Designing a nanobody against a DUF1905 domain-containing protein

The starting design was a 122-residue nanobody (VHH) that lay against the strands and neighbouring loops of a DUF1905 domain-containing protein, using its framework as well as its CDR2 and CDR3 loops. Every structure, gain, loss and tie described here was computed rather than measured.

Target sequence: MAQKIIAKIRTKLQIGTGKGAWTYIVWDGVADAFGTRQPVKVRGKIDGQLFENSFLPVKDGTHLLGVNAKTRKAIKKEAGDEVSVEIYERI

Starting nanobody: EVQLVESGGGVVQPGRSLRLSCAASGFTISDYPMHWVRQAPGKGLEWIGNINSGGNTNYNPSLKSLVTISRDDSTNTLYLQMNSLRAEDTAIYYCARDEEPGDDGSIDFSSWGKGTLVTVSS

Folding the sequences together gives this model.
Amino acid sequence: MAQKIIAKIRTKLQIGTGKGAWTYIVWDGVADAFGTRQPVKVRGKIDGQLFENSFLPVKDGTHLLGVNAKTRKAIKKEAGDEVSVEIYERI
Amino acid sequence: EVQLVESGGGVVQPGRSLRLSCAASGFTISDYPMHWVRQAPGKGLEWIGNINSGGNTNYNPSLKSLVTISRDDSTNTLYLQMNSLRAEDTAIYYCARDEEPGDDGSIDFSSWGKGTLVTVSS
């Protein structure tokens, strides 16, 4: 059965400042896709790698999604690299 | 059993600083990533930042120069220092416990405090 795709996102990985800084993407489409300005936990793929994590609201309808070290290792990408994200469902 | 109690809110003038506290009981605060979030009147939640079990912090990019998160393990208390307060910082501020042990952006909130109100008003 084909997985329905709620959103496709092409964006660059970003990294915060300081020790242990997260690598993440930002996206301004959460409210349109899910009808909420709250945190939204999702399931999807980043460059074909399955993930589950939360979009965290950060400013002006923009959300931040962390991309953990295991995922970055699997897709062989780091901050500055472009990724393709498919969002399948809110969980 | 698990409780988080925020305090230190109140009415402050723009440009001032304020430190909020989150007293934790029923668990050791340094065993979990801990977060601050806020909710302005009529708005959704906004993530402020976290401190992980190892003491590393991550911040909302739009707030990183204005806030500092710390904790005191001897008193089991989380802190949020806010500087250069603006009217848009008026919100209820919550602390939250994260069940994900990672320090790399994986998040699963399990427990929340009742919040403390900060009103920035001239």

Numbering runs sequentially along each chain, with no antibody scheme. In the binder's framework, Trp47 rested on target Trp22 and Leu56 and shared a backbone hydrogen bond with target Pro57, while binder Glu46, Asn60 and Ser62 gathered around target Val58. In CDR2, Asn50 and Asn58 met target Trp22, the latter hydrogen bonding to its backbone. In CDR3, residues 104 to 106 reached target Asn53, Asn68 and Ala69, and binder Ile107 lay across target Trp22 and Leu56. This design was the first incumbent, the best so far, from which variants were made.

1. The N58R variant was built from the incumbent and was predicted to be the weaker binder. Binder Asn58 had fitted against target Ala21 and Trp22 while bonding to the Trp22 backbone. Arginine gave no reliable pose, so its contacts were unknown; its long, charged side chain may have been unable to reproduce that close fit.

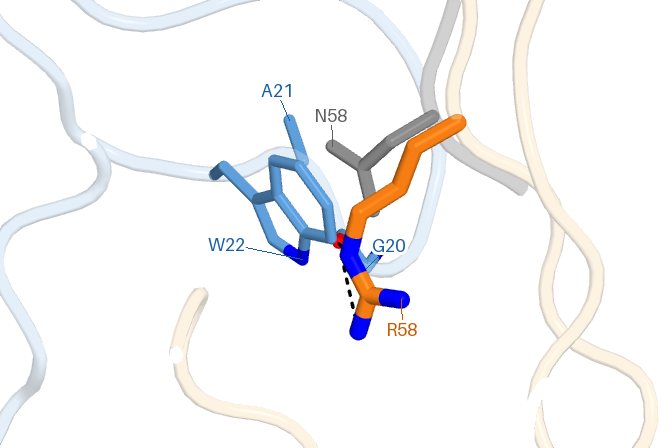
N58R is shown near target Gly20, Ala21 and Trp22, with the old side chain gray, the new one orange and target residues blue. These views use one predicted model apiece and draw its polar contacts as dashes; the description keeps to bonds found in a majority of the models.

2. With N58E introduced, predicted affinity for the target fell. The complex could no longer be modelled with confidence. Glutamate is longer than asparagine and cannot donate a side-chain hydrogen bond, either of which could have spoiled the contact with the backbone of target Trp22.

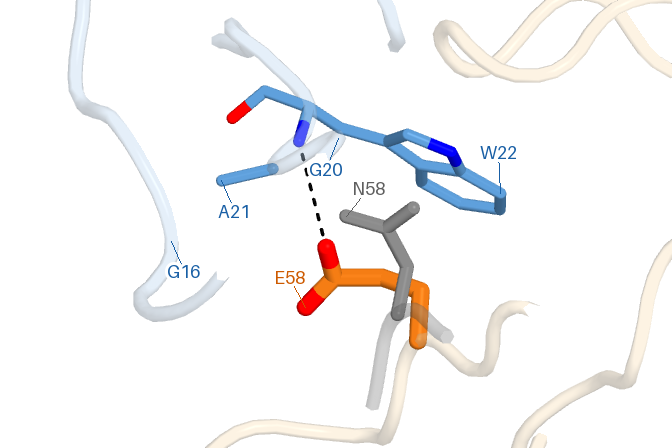
N58E is shown near target Gly16, Gly20, Ala21 and Trp22.

3. With D103W in place, the binder roughly matched the incumbent in computed binding. Binder Asp103 had only grazed target Gly20 and Trp22, and tryptophan only grazed target Asn68. Elsewhere, binder Trp47 gained contact with target Leu64, while binder Leu45 left target Pro39 and binder Ile107 lost its backbone bond to target Asn53. The large ring apparently found no pocket, and it was not kept.

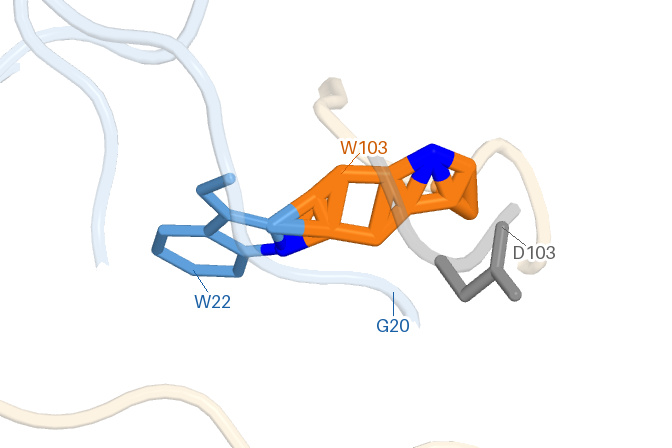
D103W is shown with target Gly20 and Trp22.

4. The N58Y variant was predicted to bind much more weakly than the incumbent. No dependable pose replaced the snug fit of asparagine against target Ala21 and Trp22. An aromatic ring can stack on tryptophan, but this position seemed to call for a small polar partner for the target's backbone.

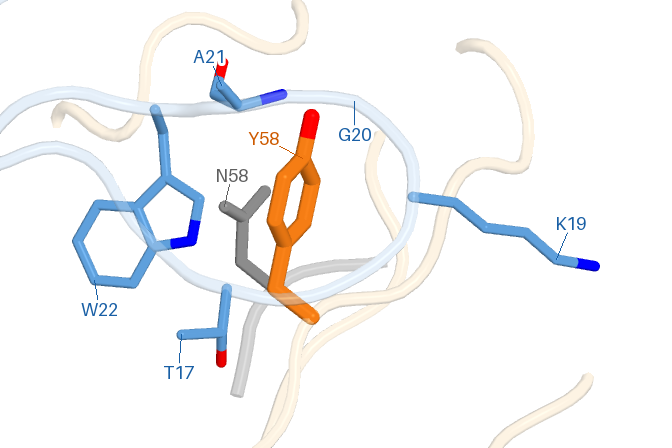
N58Y is shown with target Thr17 and Lys19 through Trp22.

5. With N58D introduced, computed affinity fell sharply, and the pose was again uncertain. Aspartate has nearly the shape of asparagine, so bulk alone could not explain the losses here. Exchanging the amide for a carboxylate removes a donor and adds a charge, probably a poor trade beside the backbone carbonyls of the target's Trp22 loop.

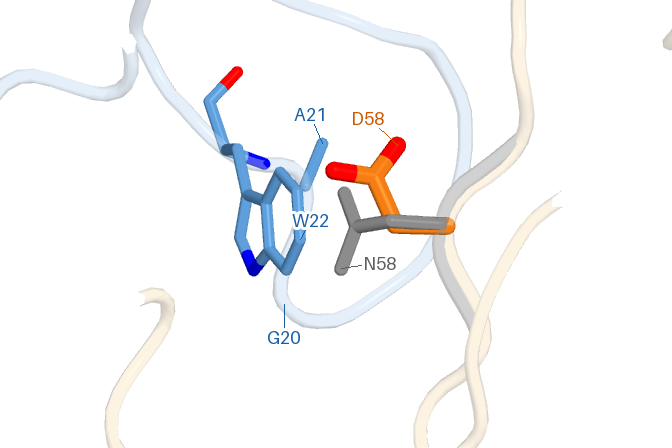
N58D, laid onto the earlier design's pose, is shown with target Gly20, Ala21 and Trp22.

6. With H35F in place, the binder was predicted to underperform the incumbent. His35, in CDR1, had only brushed target Trp22, yet phenylalanine left the binder without a trustworthy placement. So light a contact did not explain the loss, although histidine may have supported neighbouring binder residues.

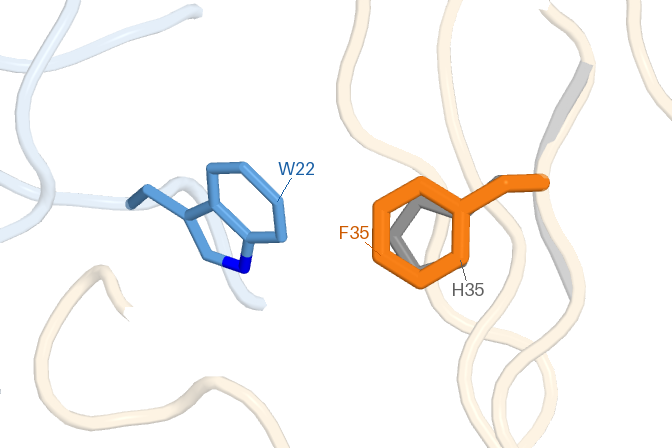
H35F, laid onto the earlier design's pose, is shown with target Trp22.

7. The D104S variant was modelled as neither stronger nor weaker than the incumbent. Binder Asp104 had leaned on target Asn68 and bonded to the backbone of target Ala69; serine kept the former contact and bonded through its own backbone to target Asn53. Among other shifts, binder Glu100 gained a salt bridge to target Lys41, while binder Ile107 came off target Trp22. Gains and losses apparently balanced, and the incumbent stayed.

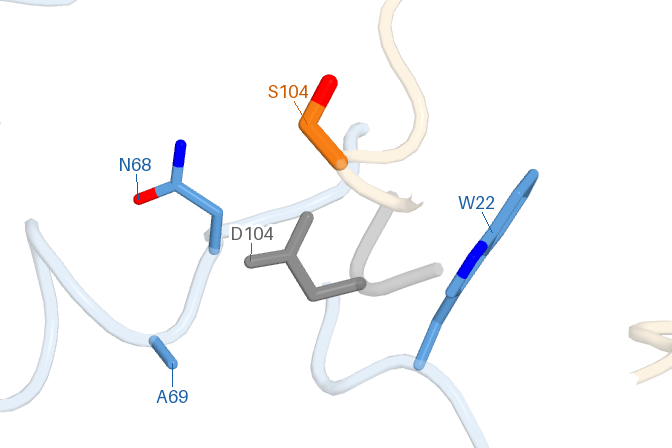
D104S is shown with target Trp22, Asn68 and Ala69.

8. With N56Q introduced, predicted affinity held steady. Asn56, in CDR2, had rested against target Lys19 and Gly20, which the longer glutamine only skimmed. That packing seemed to contribute little, and the mutation was not carried forward.

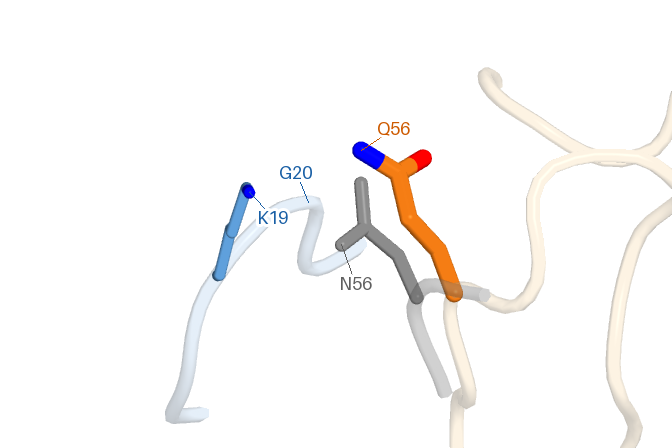
N56Q is shown with target Lys19 and Gly20.

9. With D104I in place, the binder was expected to bind about as well as the incumbent. Isoleucine exchanged aspartate's contacts with target Asn68 and Ala69 for packing against target Trp22 and Gly66 and a backbone bond to target Asn53. This version of CDR3 seemed able to accommodate quite different side chains here, and aspartate remained.

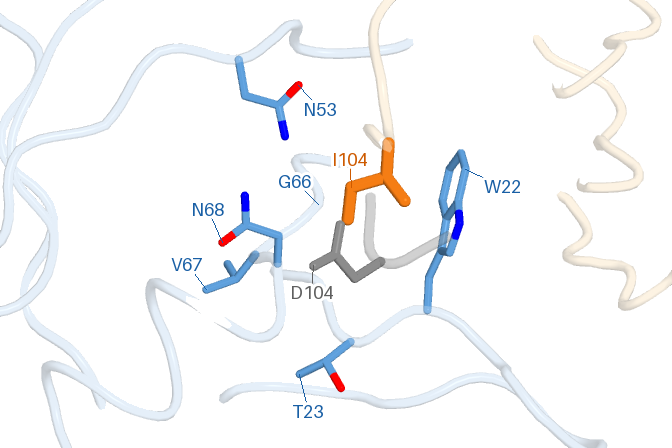
D104I is shown with the old binder laid onto the new pose, among target residues including Trp22, Asn53, Gly66 and Asn68.

10. The E99S variant was predicted to be the stronger binder and became the incumbent. Neither glutamate nor serine at this early CDR3 position made lasting contact with the target, so the interface offered no direct explanation. Removing a charge from a very acidic loop may have eased repulsion within it.

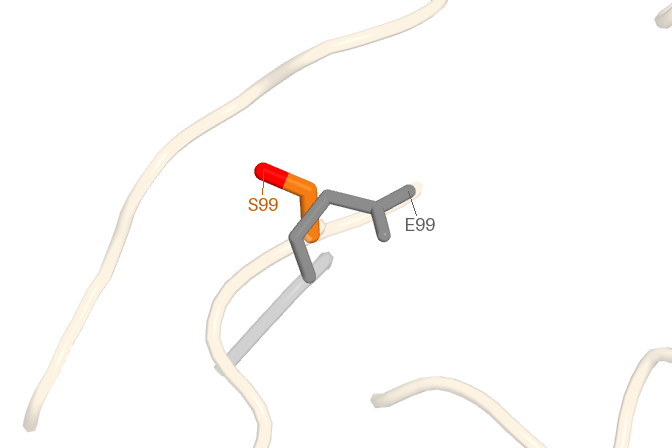
E99S is shown with no target residue close enough to be drawn.

11. With G54K introduced, computed affinity rose, and the mutation joined E99S in the incumbent. This CDR2 position had no persistent target contact before or after. Lysine restricts the backbone more than glycine and adds positive charge to an acidic binder, but the contacts could not show whether either mattered.

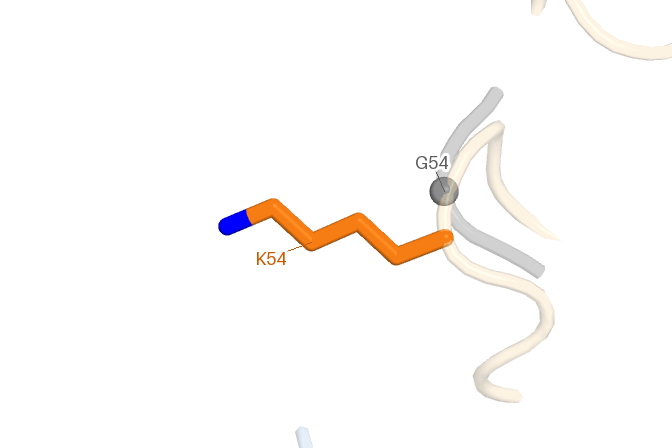
G54K is shown with no target residue near enough to appear.

12. With I107P in place, the binder fell short of the incumbent in predicted binding. Proline still touched target Leu56 but lost isoleucine's packing on target Trp22 and its backbone bond to target Asn53. New contacts elsewhere, including binder Ser62 with target Lys59, did not compensate. Proline's compact ring and missing backbone NH probably suited this strand-facing position poorly.

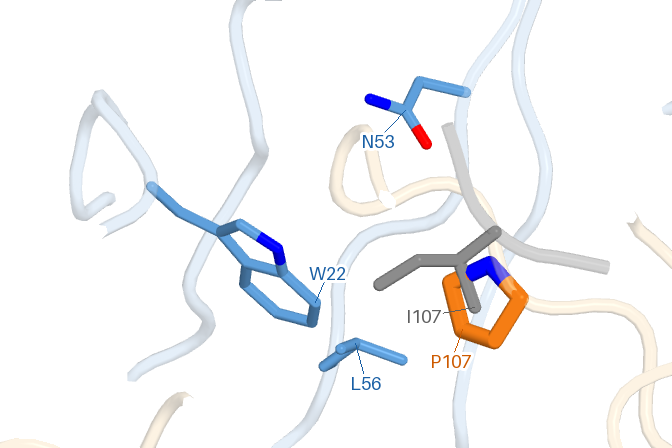
I107P is shown with target Trp22, Asn53 and Leu56.

13. The G105D+F109I variant was predicted to be much the stronger binder, and both mutations entered the incumbent. Binder Gly105 had bonded through its backbone to target Asn53; aspartate instead made a backbone bond to target Asn68 and packed against it. Binder Ile109 only grazed target Leu56, where phenylalanine had packed. Meanwhile, binder Asp104 left target Asn68 to hydrogen bond with target Trp22, and binder Trp47 and Ser62 gained packing on target Pro57 and Lys59, respectively. CDR3 appeared to have settled into a better arrangement, but neither mutation was tested alone, so neither could take the credit.

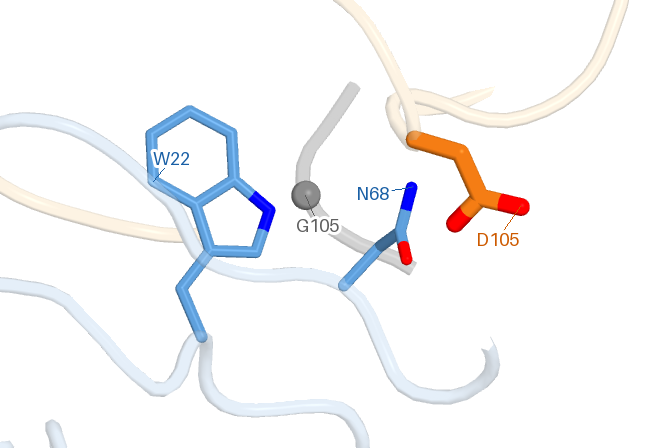
G105D is shown with target Trp22 and Asn68.

14. With N58L introduced, modelled affinity dropped steeply. Binder Asn58 had by now been bonding to the backbones of target Gly20 and Trp22, whereas leucine merely packed on Trp22. The pose shifted, and binder Trp47, Asn50 and Asn56 lost packing on target Pro57, Trp22 and Gly20, respectively. The amide's hydrogen bonds probably helped to position this whole face of the binder.

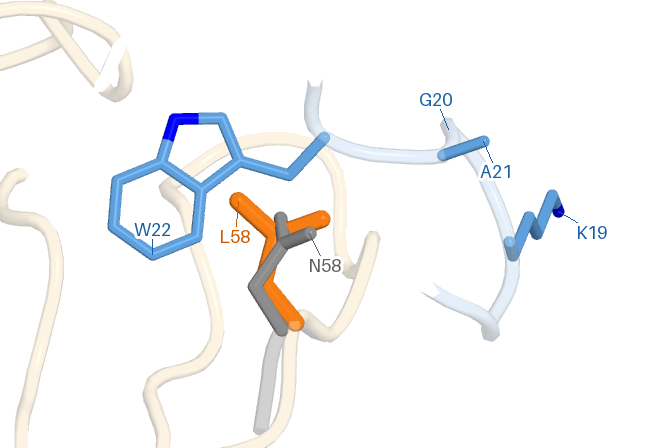
N58L is shown with target Lys19, Gly20, Ala21 and Trp22.

15. With D104L in place, the binder was predicted to underperform the incumbent by a wide margin. Aspartate had both packed against and hydrogen bonded to target Trp22, which leucine hardly reached. Binder Asn56 also lost its packing on target Lys19, as did binder Asp105 on target Asn68. A hydrophobic replacement had been tolerated earlier, suggesting that Asp104 had acquired a more important role in the rearranged loop.

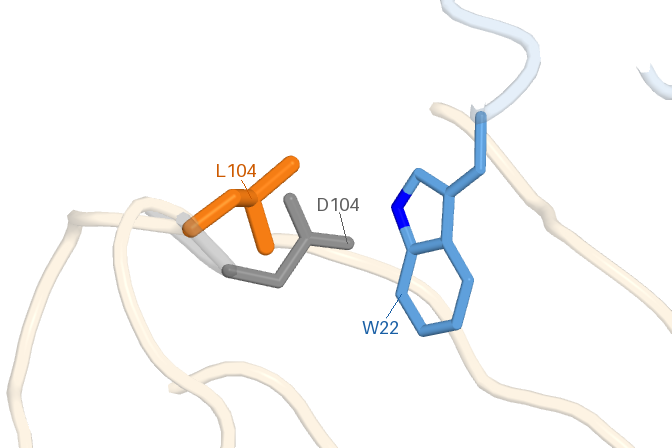
D104L is shown with target Trp22.

16. The I107L variant was computed to be far weaker than the incumbent. Binder Ile107 had nestled among target Trp22, Ser54 and Leu56, with backbone bonds to target Asn53 and Ser54; leucine yielded no convincing pose. The two side chains share size and hydrophobic character but branch differently, so, as with proline, shape was a likely cause.

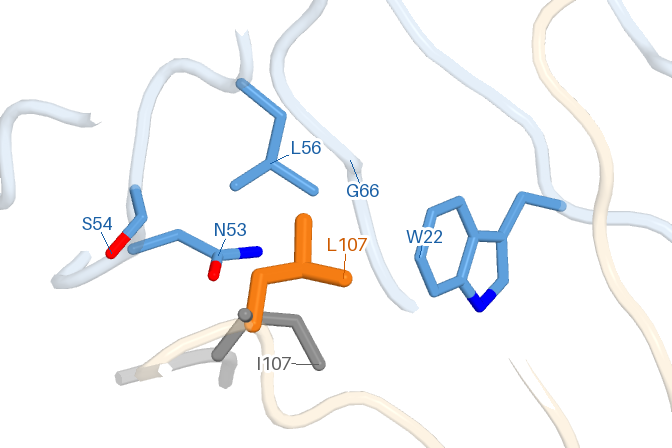
I107L is shown with target Trp22, Asn53, Ser54, Leu56 and Gly66.

17. With D104S introduced into the current incumbent, predicted affinity fell. Serine gave up aspartate's hold on target Trp22 and found no stable partner. Binder Asn56 also slipped from target Lys19 and Gly20, and binder Ser62 from target Lys59. The same mutation had been neutral in variant 7, plausibly because the bond to target Trp22 was not yet there to lose.

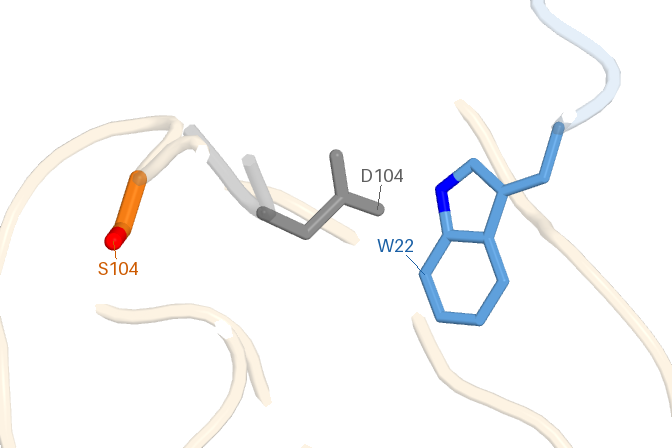
D104S is shown with target Trp22.

The best design overall was variant 13, which carried G54K+E99S+G105D+F109I. It was predicted to bind far better than the start, and its interface was modelled with confidence.

Final nanobody: EVQLVESGGGVVQPGRSLRLSCAASGFTISDYPMHWVRQAPGKGLEWIGNINSKGNTNYNPSLKSLVTISRDDSTNTLYLQMNSLRAEDTAIYYCARDSEPGDDDSIDISSWGKGTLVTVSS

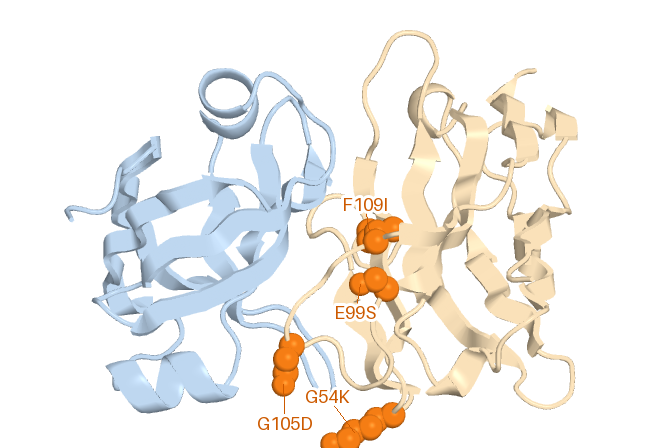
The final complex is shown with the target pale blue, the binder pale orange and the side chains that differ from the start as orange spheres.

The predictions favored a binder that surrounded target Trp22 and covered the strand bearing target Leu56. At binder position 58 they favored asparagine, a small neutral amide able to bond to the target's backbone. At 107 they favored beta-branched isoleucine, and at 104 aspartate, once that residue could bond to target Trp22. Binder Asp105 and Ile109 were favored as a pair, as were Ser99 and Lys54 individually, away from the interface. The aromatic binder Trp47, the framework residues around target Val58 and a salt bridge from binder Asp108 to target Lys41 also belonged to the final interface, although no mutation tested them.

The predictions disfavored charged, aromatic or aliphatic replacements for binder Asn58, proline or leucine at 107, phenylalanine at 35, and leucine or serine at 104 in the final loop. Larger side chains at binder positions 56 and 103 brought no expected gain. Around target Trp22, well-placed hydrogen bonds and exact shape appeared to count for more than added hydrophobic bulk.